Student: The target is a FeoA domain-containing protein from Bacteroidota.

Target sequence: MKSAAQLKKRESSIIDSLPEGPLCVKLMEMGCLPGEPIRLLYRAPLGDPLCFEVSGYTLILRKSEAAQIRLVE

Starting nanobody: QVQLVESGGGLAQAGGSLRLSCAASGRTSGIYAMAWFRQPPGKEREFVAAGRWNGGSTYYADSVKGRFTISRDNAKNTVYLQMNSLKPEDTAVYYCAALYRDYSRPRPFRLYWGQGTQVTVSS

Structure prediction before any mutation:
């Protein structure tokens, strides 16, 4: 199952599910919602953190957080 | 600001049905999506269902797909959760959430929460 951490630069997908617990609520409050498109804009030079566009909003996540956002294939 | 009031919780037998309602008031024109979450006893709050305010897309947790349906009545600013084929593991406090979008803010999304309604399913 593909995660947001596996997107290529400028690649888009649709969020399928979010992790359980406090990270779920944090992601929702940043505009991450199952069914929303998500696109990787860039990775920092060391590969972490990752910068995404979600619902018109720029969102920066650690790679470990992005790995918990599952995508529709 | 948006205020959310849930209703429709209660006791059900396994295999039964309940319909939850969530009435939204305040600045509802900014609502982007509505969602239902639940918190089972002794566990963290988990996602149940979501739907875009302006129609079309609905999404469900795997554990409720085929049994639960999210819907809305925009004239009443109300979202519903129809819960069929209830199981004891559906026992939880159910929370309505509104994902509000205001692009005039640096962080344009905000979740507003209701106070929750208890659903108890006995075997």
């Amino acid at each position: 199952m593909k995660s947001a951490a596996q997107l290529k630069k400028r690649e888009s997908s649709i969020i399928d599910s979010l992790p359980e617990g406090p990270l779920c609520v944090k992601l929702m409050e940043m505009g991450c919602l199952p069914g929303e498109p998500i696109r990787l804009l860039y990775r920092a030079p060391l590969g972490d953190p990752l910068c995404f566009e979600v619902s018109g909003y720029t969102l920066i996540l650690r790679k470990s957080e992005a790995a918990q956002i599952r995508l529709v294939e | 600001q948006v205020q959310l009031v849930e209703s429709g919780g209660g006791l059900a037998q396994a295999g039964g049905s309940l319909r939850l309602s969530c009435a939204a008031s305040g600045r509802t024109s900014g609502i982007y999506a509505m969602a239902w979450f639940r918190q089972p006893p002794g566990k963290e709050r988990e996602f149940v269902a979501a739907g875009r305010w302006n129609g079309g897309s609905t999404y469900y947790a795997d554990s409720v797909k085929g049994r639960f349906t999210i819907s809305r009545d925009n004239a009443k600013n109300t979202v519903y959760l129809q819960m069929n084929s209830l199981k004891p593991e559906d026992t939880a406090v159910y929370y309505c959430a509104a994902l509000y979008r205001d692009y005039s803010r640096p962080r344009p999304f905000r979740l507003y929460w209701g106070q929750g309604t208890q659903v108890t399913v006995s075997s």

Tutor: All structures and outcomes here are computed predictions, untested by experiment.

Student: Numbering each chain sequentially, the first trial swaps the binder's M to E at position 34 and Y to E at position 103. What happens?

Tutor: Predicted binding is about unchanged, so the starting design remains the incumbent. Neither original residue steadily touches the target. E103 only grazes target Y57, which binder R101 now also contacts.

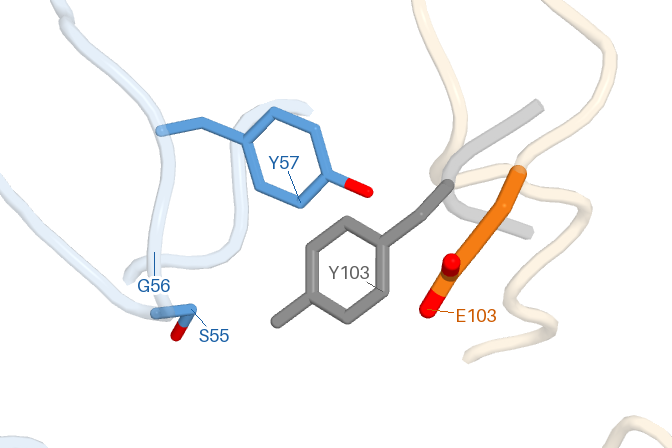
Y to E at position 103 near target S55, G56 and Y57, with the old side chain gray, the new orange and the target blue. In every panel, a dashed line is a polar contact in that particular model; the text follows the consensus of the predictions, so the two can differ.

Student: What about A to F at position 33 and F to V at position 109?

Tutor: The pair is predicted to bind worse. In the incumbent, CDR3's F109 rests against target G31, S55 and Y57. Valine may be too short, or phenylalanine too bulky at 33, but the variant has no reliable pose to examine.

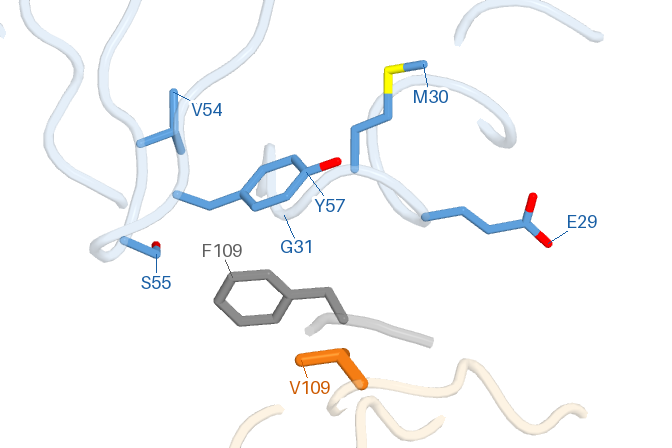
F to V at position 109, overlaid on the earlier pose, near target G31, S55 and Y57.

Student: Y to F at position 32, with L to Q at position 111?

Tutor: The calculation strongly disfavors this, and the pose is uncertain. Phenylalanine cannot make Y32's hydrogen bond to target E36, while glutamine puts a polar group where L111 meets target M28 and E29. Either could matter.

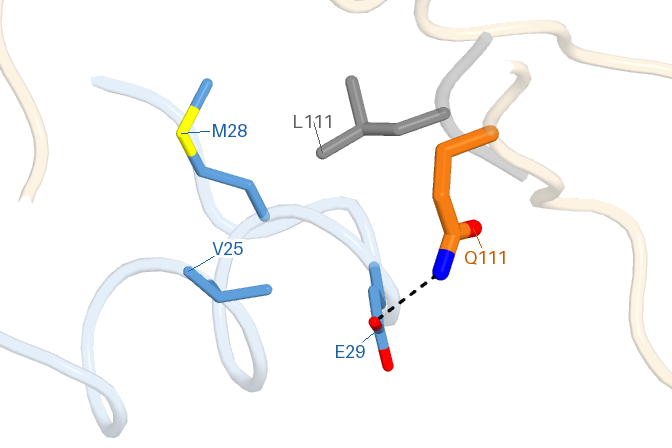
L to Q at position 111, near target V25, M28 and E29.

Student: L to H at position 99, and F to Y at position 109?

Tutor: Predicted binding is far weaker, with no dependable pose. CDR3's L99 lies against target L33, a greasy contact that polar histidine may suit poorly, though this trial cannot separate the swaps.

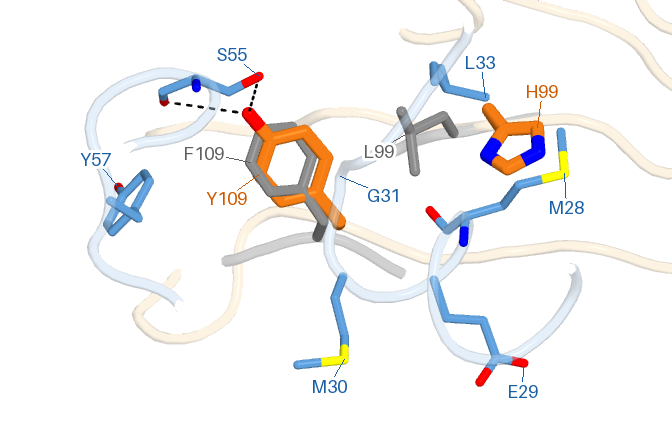
L to H at position 99 and F to Y at position 109, near target G31, L33 and Y57.

Student: Y to G at position 32, plus Y to V at position 59?

Tutor: That is disfavored. Glycine removes the side chain that bonds to target E36, and valine replaces a CDR2 ring lying on target P34 and G35. Lost coverage is plausible, but the variant cannot be placed confidently.

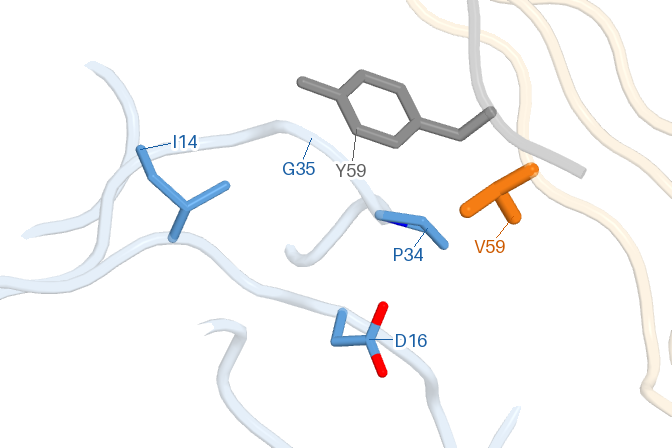
Y to V at position 59, near target P34 and G35.

Student: L to D at position 99, and F to H at position 109?

Tutor: This variant is predicted to bind much more weakly. Both nonpolar contacts become polar, and burying aspartate against target L33 would probably be costly. No trustworthy pose emerges.

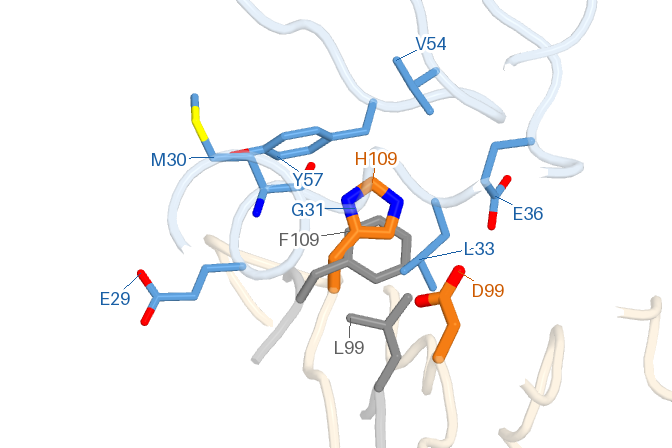
L to D at position 99 and F to H at position 109, near target G31, L33 and Y57.

Student: N to S at position 54, with F to Y at position 109?

Tutor: The calculation finds little difference, and the incumbent stays. Position 54 makes no lasting contact either way. Y109 keeps target G31 and trades S55 and Y57 for E29. Tyrosine seems tolerable here, which points toward H99 as the earlier problem.

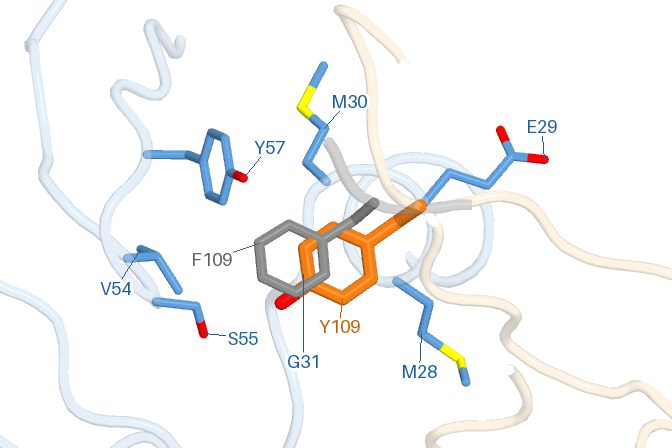
F to Y at position 109, near target E29, G31, S55 and Y57.

Student: R to L at position 52, and F to R at position 109?

Tutor: Weaker binding is predicted, without a settled pose. CDR2's R52 forms a salt bridge with target E36, which leucine cannot do, and arginine brings charge to F109's packing site.

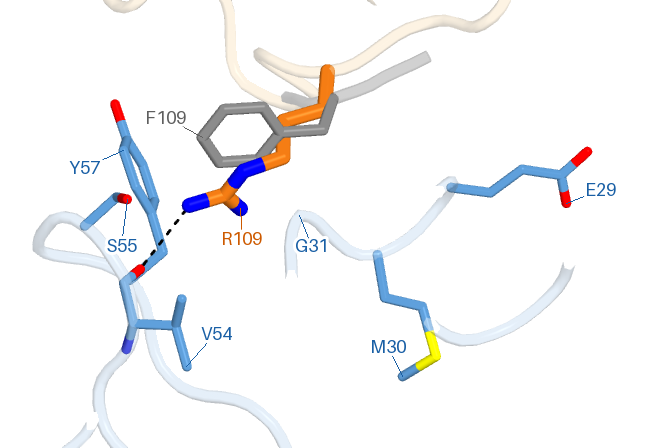
F to R at position 109, near target E29, G31 and Y57.

Student: R to L at position 52 again, now with L to P at position 99?

Tutor: It is predicted to bind worse, and its placement is unclear. Besides sacrificing the salt bridge, it replaces the leucine touching target L33 with proline, which may distort CDR3.

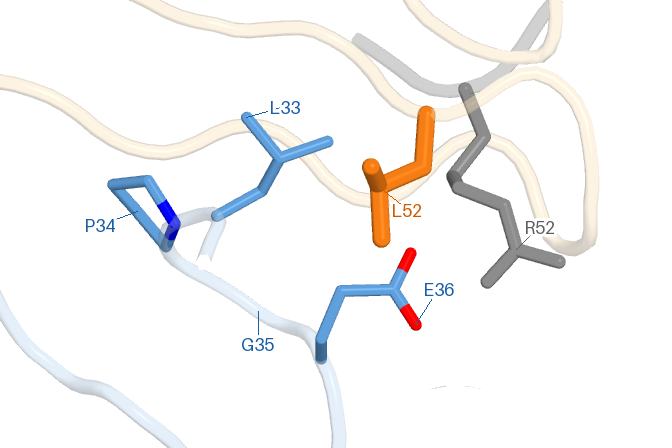
R to L at position 52, near target L33, P34, G35 and E36.

Student: R to Y at position 52, and P to F at position 108?

Tutor: The calculation disfavors them and gives no firm pose. Tyrosine lacks the charge to pair with target E36, while phenylalanine changes the rigid CDR3 residue resting on target Y57. Their shares are unknown.

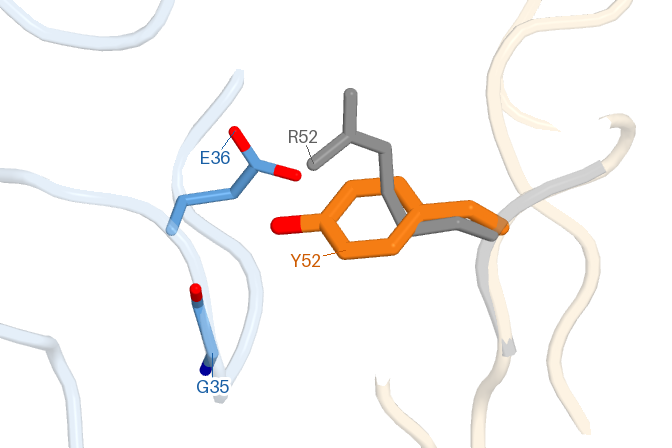
R to Y at position 52, overlaid on the earlier pose, near target G35 and E36.

Student: Y to M at position 32, with Y to N at position 59?

Tutor: Predicted binding stays about level, so neither is kept. M32 packs against target L33 instead of bonding to E36, suggesting that bond is replaceable. N59 touches target S17 and P34, and framework F47 leaves P34 for a backbone hydrogen bond with target E20.

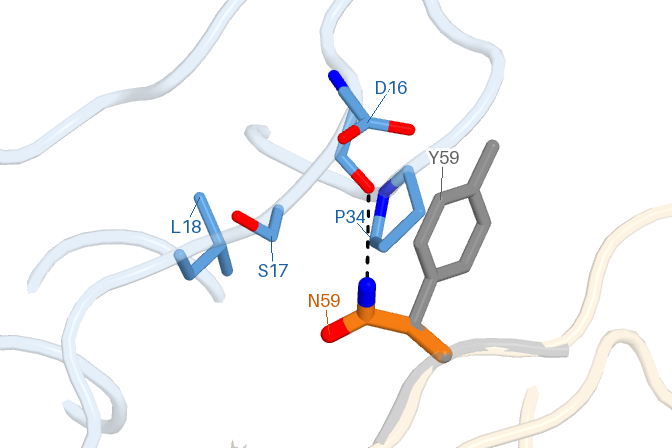
Y to N at position 59, with the old binder overlaid on the new pose, near target S17 and P34.

Student: Y to F at position 59, and L to M at position 111?

Tutor: This design is predicted to bind more tightly and becomes the incumbent. F59 lies against target L33 and P34. M111 retains target M28 and E29, reaches V25, and makes a backbone hydrogen bond to E29. Binder L99 also gains M28 and E29, and binder R107 forms a salt bridge with E29, although F109 loses Y57. Flexible methionine may fit this helical surface better, but the swaps share the credit.

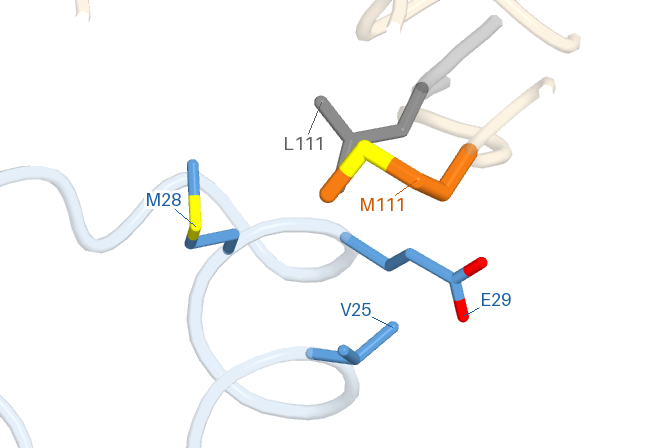
L to M at position 111, near target V25, M28 and E29.

Student: A to G at position 33, and A to V at position 35?

Tutor: Predicted binding hardly moves, and the incumbent stands. In CDR1, V35 presses on target M28, which alanine only brushes, but G33 loses a faint contact with target L33, and binder L99 loses target E29. These may cancel.

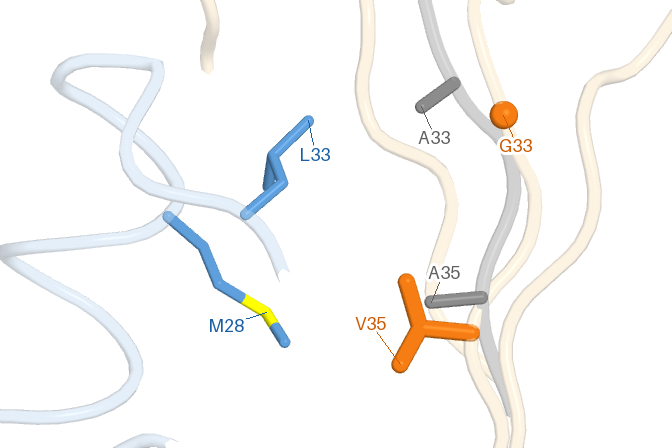
A to G at position 33 and A to V at position 35, near target M28 and L33.

Student: F to L at position 59, with L to W at position 99?

Tutor: Much worse binding is predicted, with no credible pose. L99 nestles among target M28, E29 and L33, where tryptophan may not fit. The ring against target P34 also goes.

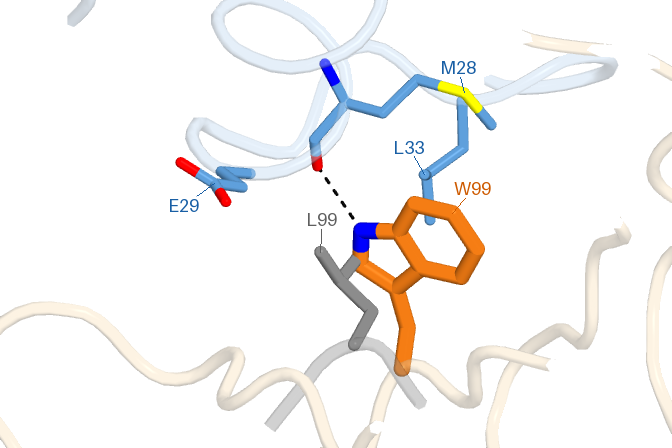
L to W at position 99, near target M28, E29 and L33.

Student: L to Y at position 99, and F to Y at position 109?

Tutor: These are heavily disfavored, leaving the pose unresolved. The incumbent's F109 touches target G31 and bonds backbone to backbone with E29. Since Y109 is tolerated in the starting background, crowding by Y99 seems the likelier cause.

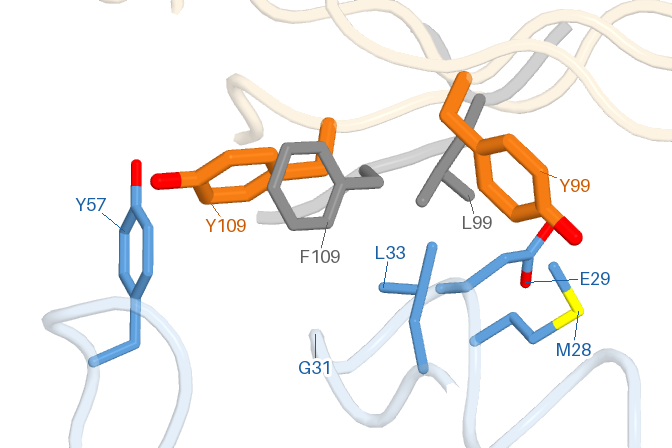
L to Y at position 99 and F to Y at position 109, overlaid on the earlier pose, near target M28, G31 and L33.

Student: A to L at position 33, and P to W at position 108?

Tutor: The calculation favors this pair, making it the incumbent. Binder L33 packs against target L33, which alanine scarcely reaches, plausibly filling a hydrophobic gap. W108 keeps target Y57 but lacks proline's contact with M30, and F109's backbone bond to E29 disappears. Binder F47 gains one with target E20.

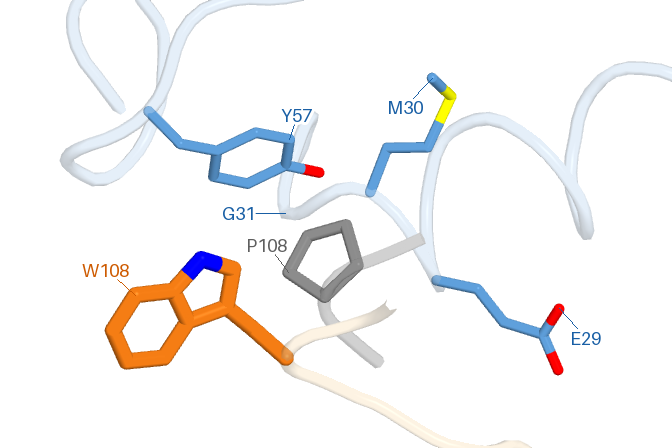
P to W at position 108, near target M30 and Y57.

Student: W to P at position 108, with R to N at position 110?

Tutor: Tighter binding is predicted, and both swaps carry forward. Restored P108 contacts target E29, M30 and Y57, and F109's backbone bond returns, perhaps because proline shapes the loop. Position 110 only skims target E29 either way, so contacts reveal little about asparagine's role. This hints that leucine drives the previous gain.

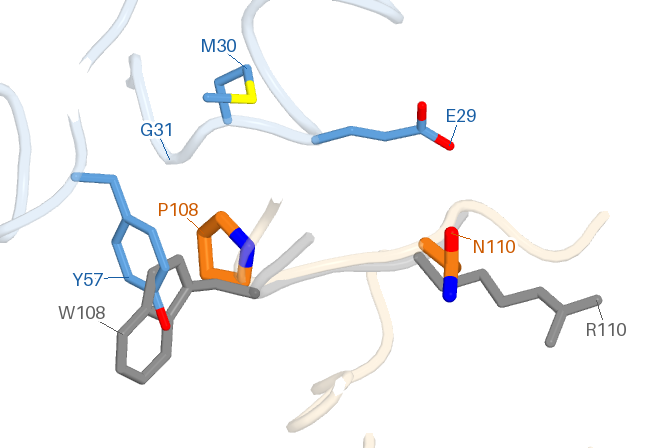
W to P at position 108 and R to N at position 110, near target E29, M30 and Y57.

Student: L to V at position 33, and R to H at position 52?

Tutor: The result is predicted to bind far more weakly. Shorter valine barely reaches target M28 and L33, both of which leucine packs against. H52 has no steady contact, so the salt bridge to target E36 is gone. Both losses probably contribute.

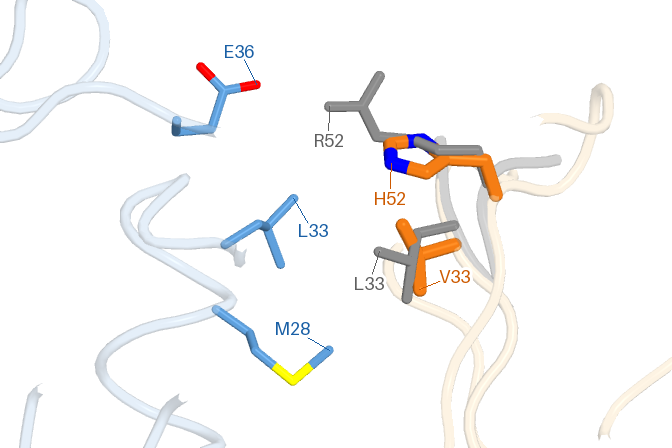
L to V at position 33 and R to H at position 52, near target M28, L33 and E36.

Student: Which design is best overall?

Tutor: The incumbent from trial 17, predicted to bind far better than the start, with a confidently modelled interface. It carries A to L at position 33, Y to F at position 59, R to N at position 110 and L to M at position 111.

Final sequence: QVQLVESGGGLAQAGGSLRLSCAASGRTSGIYLMAWFRQPPGKEREFVAAGRWNGGSTFYADSVKGRFTISRDNAKNTVYLQMNSLKPEDTAVYYCAALYRDYSRPRPFNMYWGQGTQVTVSS

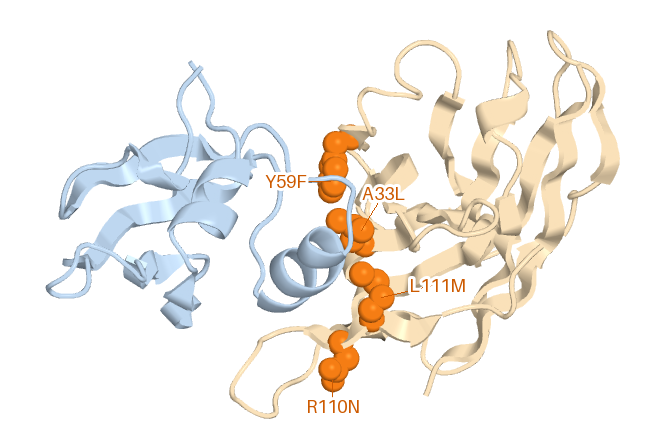
The final complex, with the target pale blue, the binder pale orange and side chains differing from the start as orange spheres.

Student: What does this target want from a binder?

Tutor: The predictions favor nonpolar coverage of target V25, M28, L33 and P34, using leucine at binder positions 33 and 99, phenylalanine at 59 and methionine at 111. Framework F37, F47 and W113 extend that coverage over target C24 and V25. They also favor arginines at 52 and 107, pairing with target E36 and E29, and proline at 108 beside an aromatic ring at 109, whose backbone bonds to E29.

They argue against losing R52, putting polar residues, proline or bulky rings at 99, shortening the leucine at 33, and placing small or charged residues at 109. Because the swaps come in pairs, each individual preference remains an inference.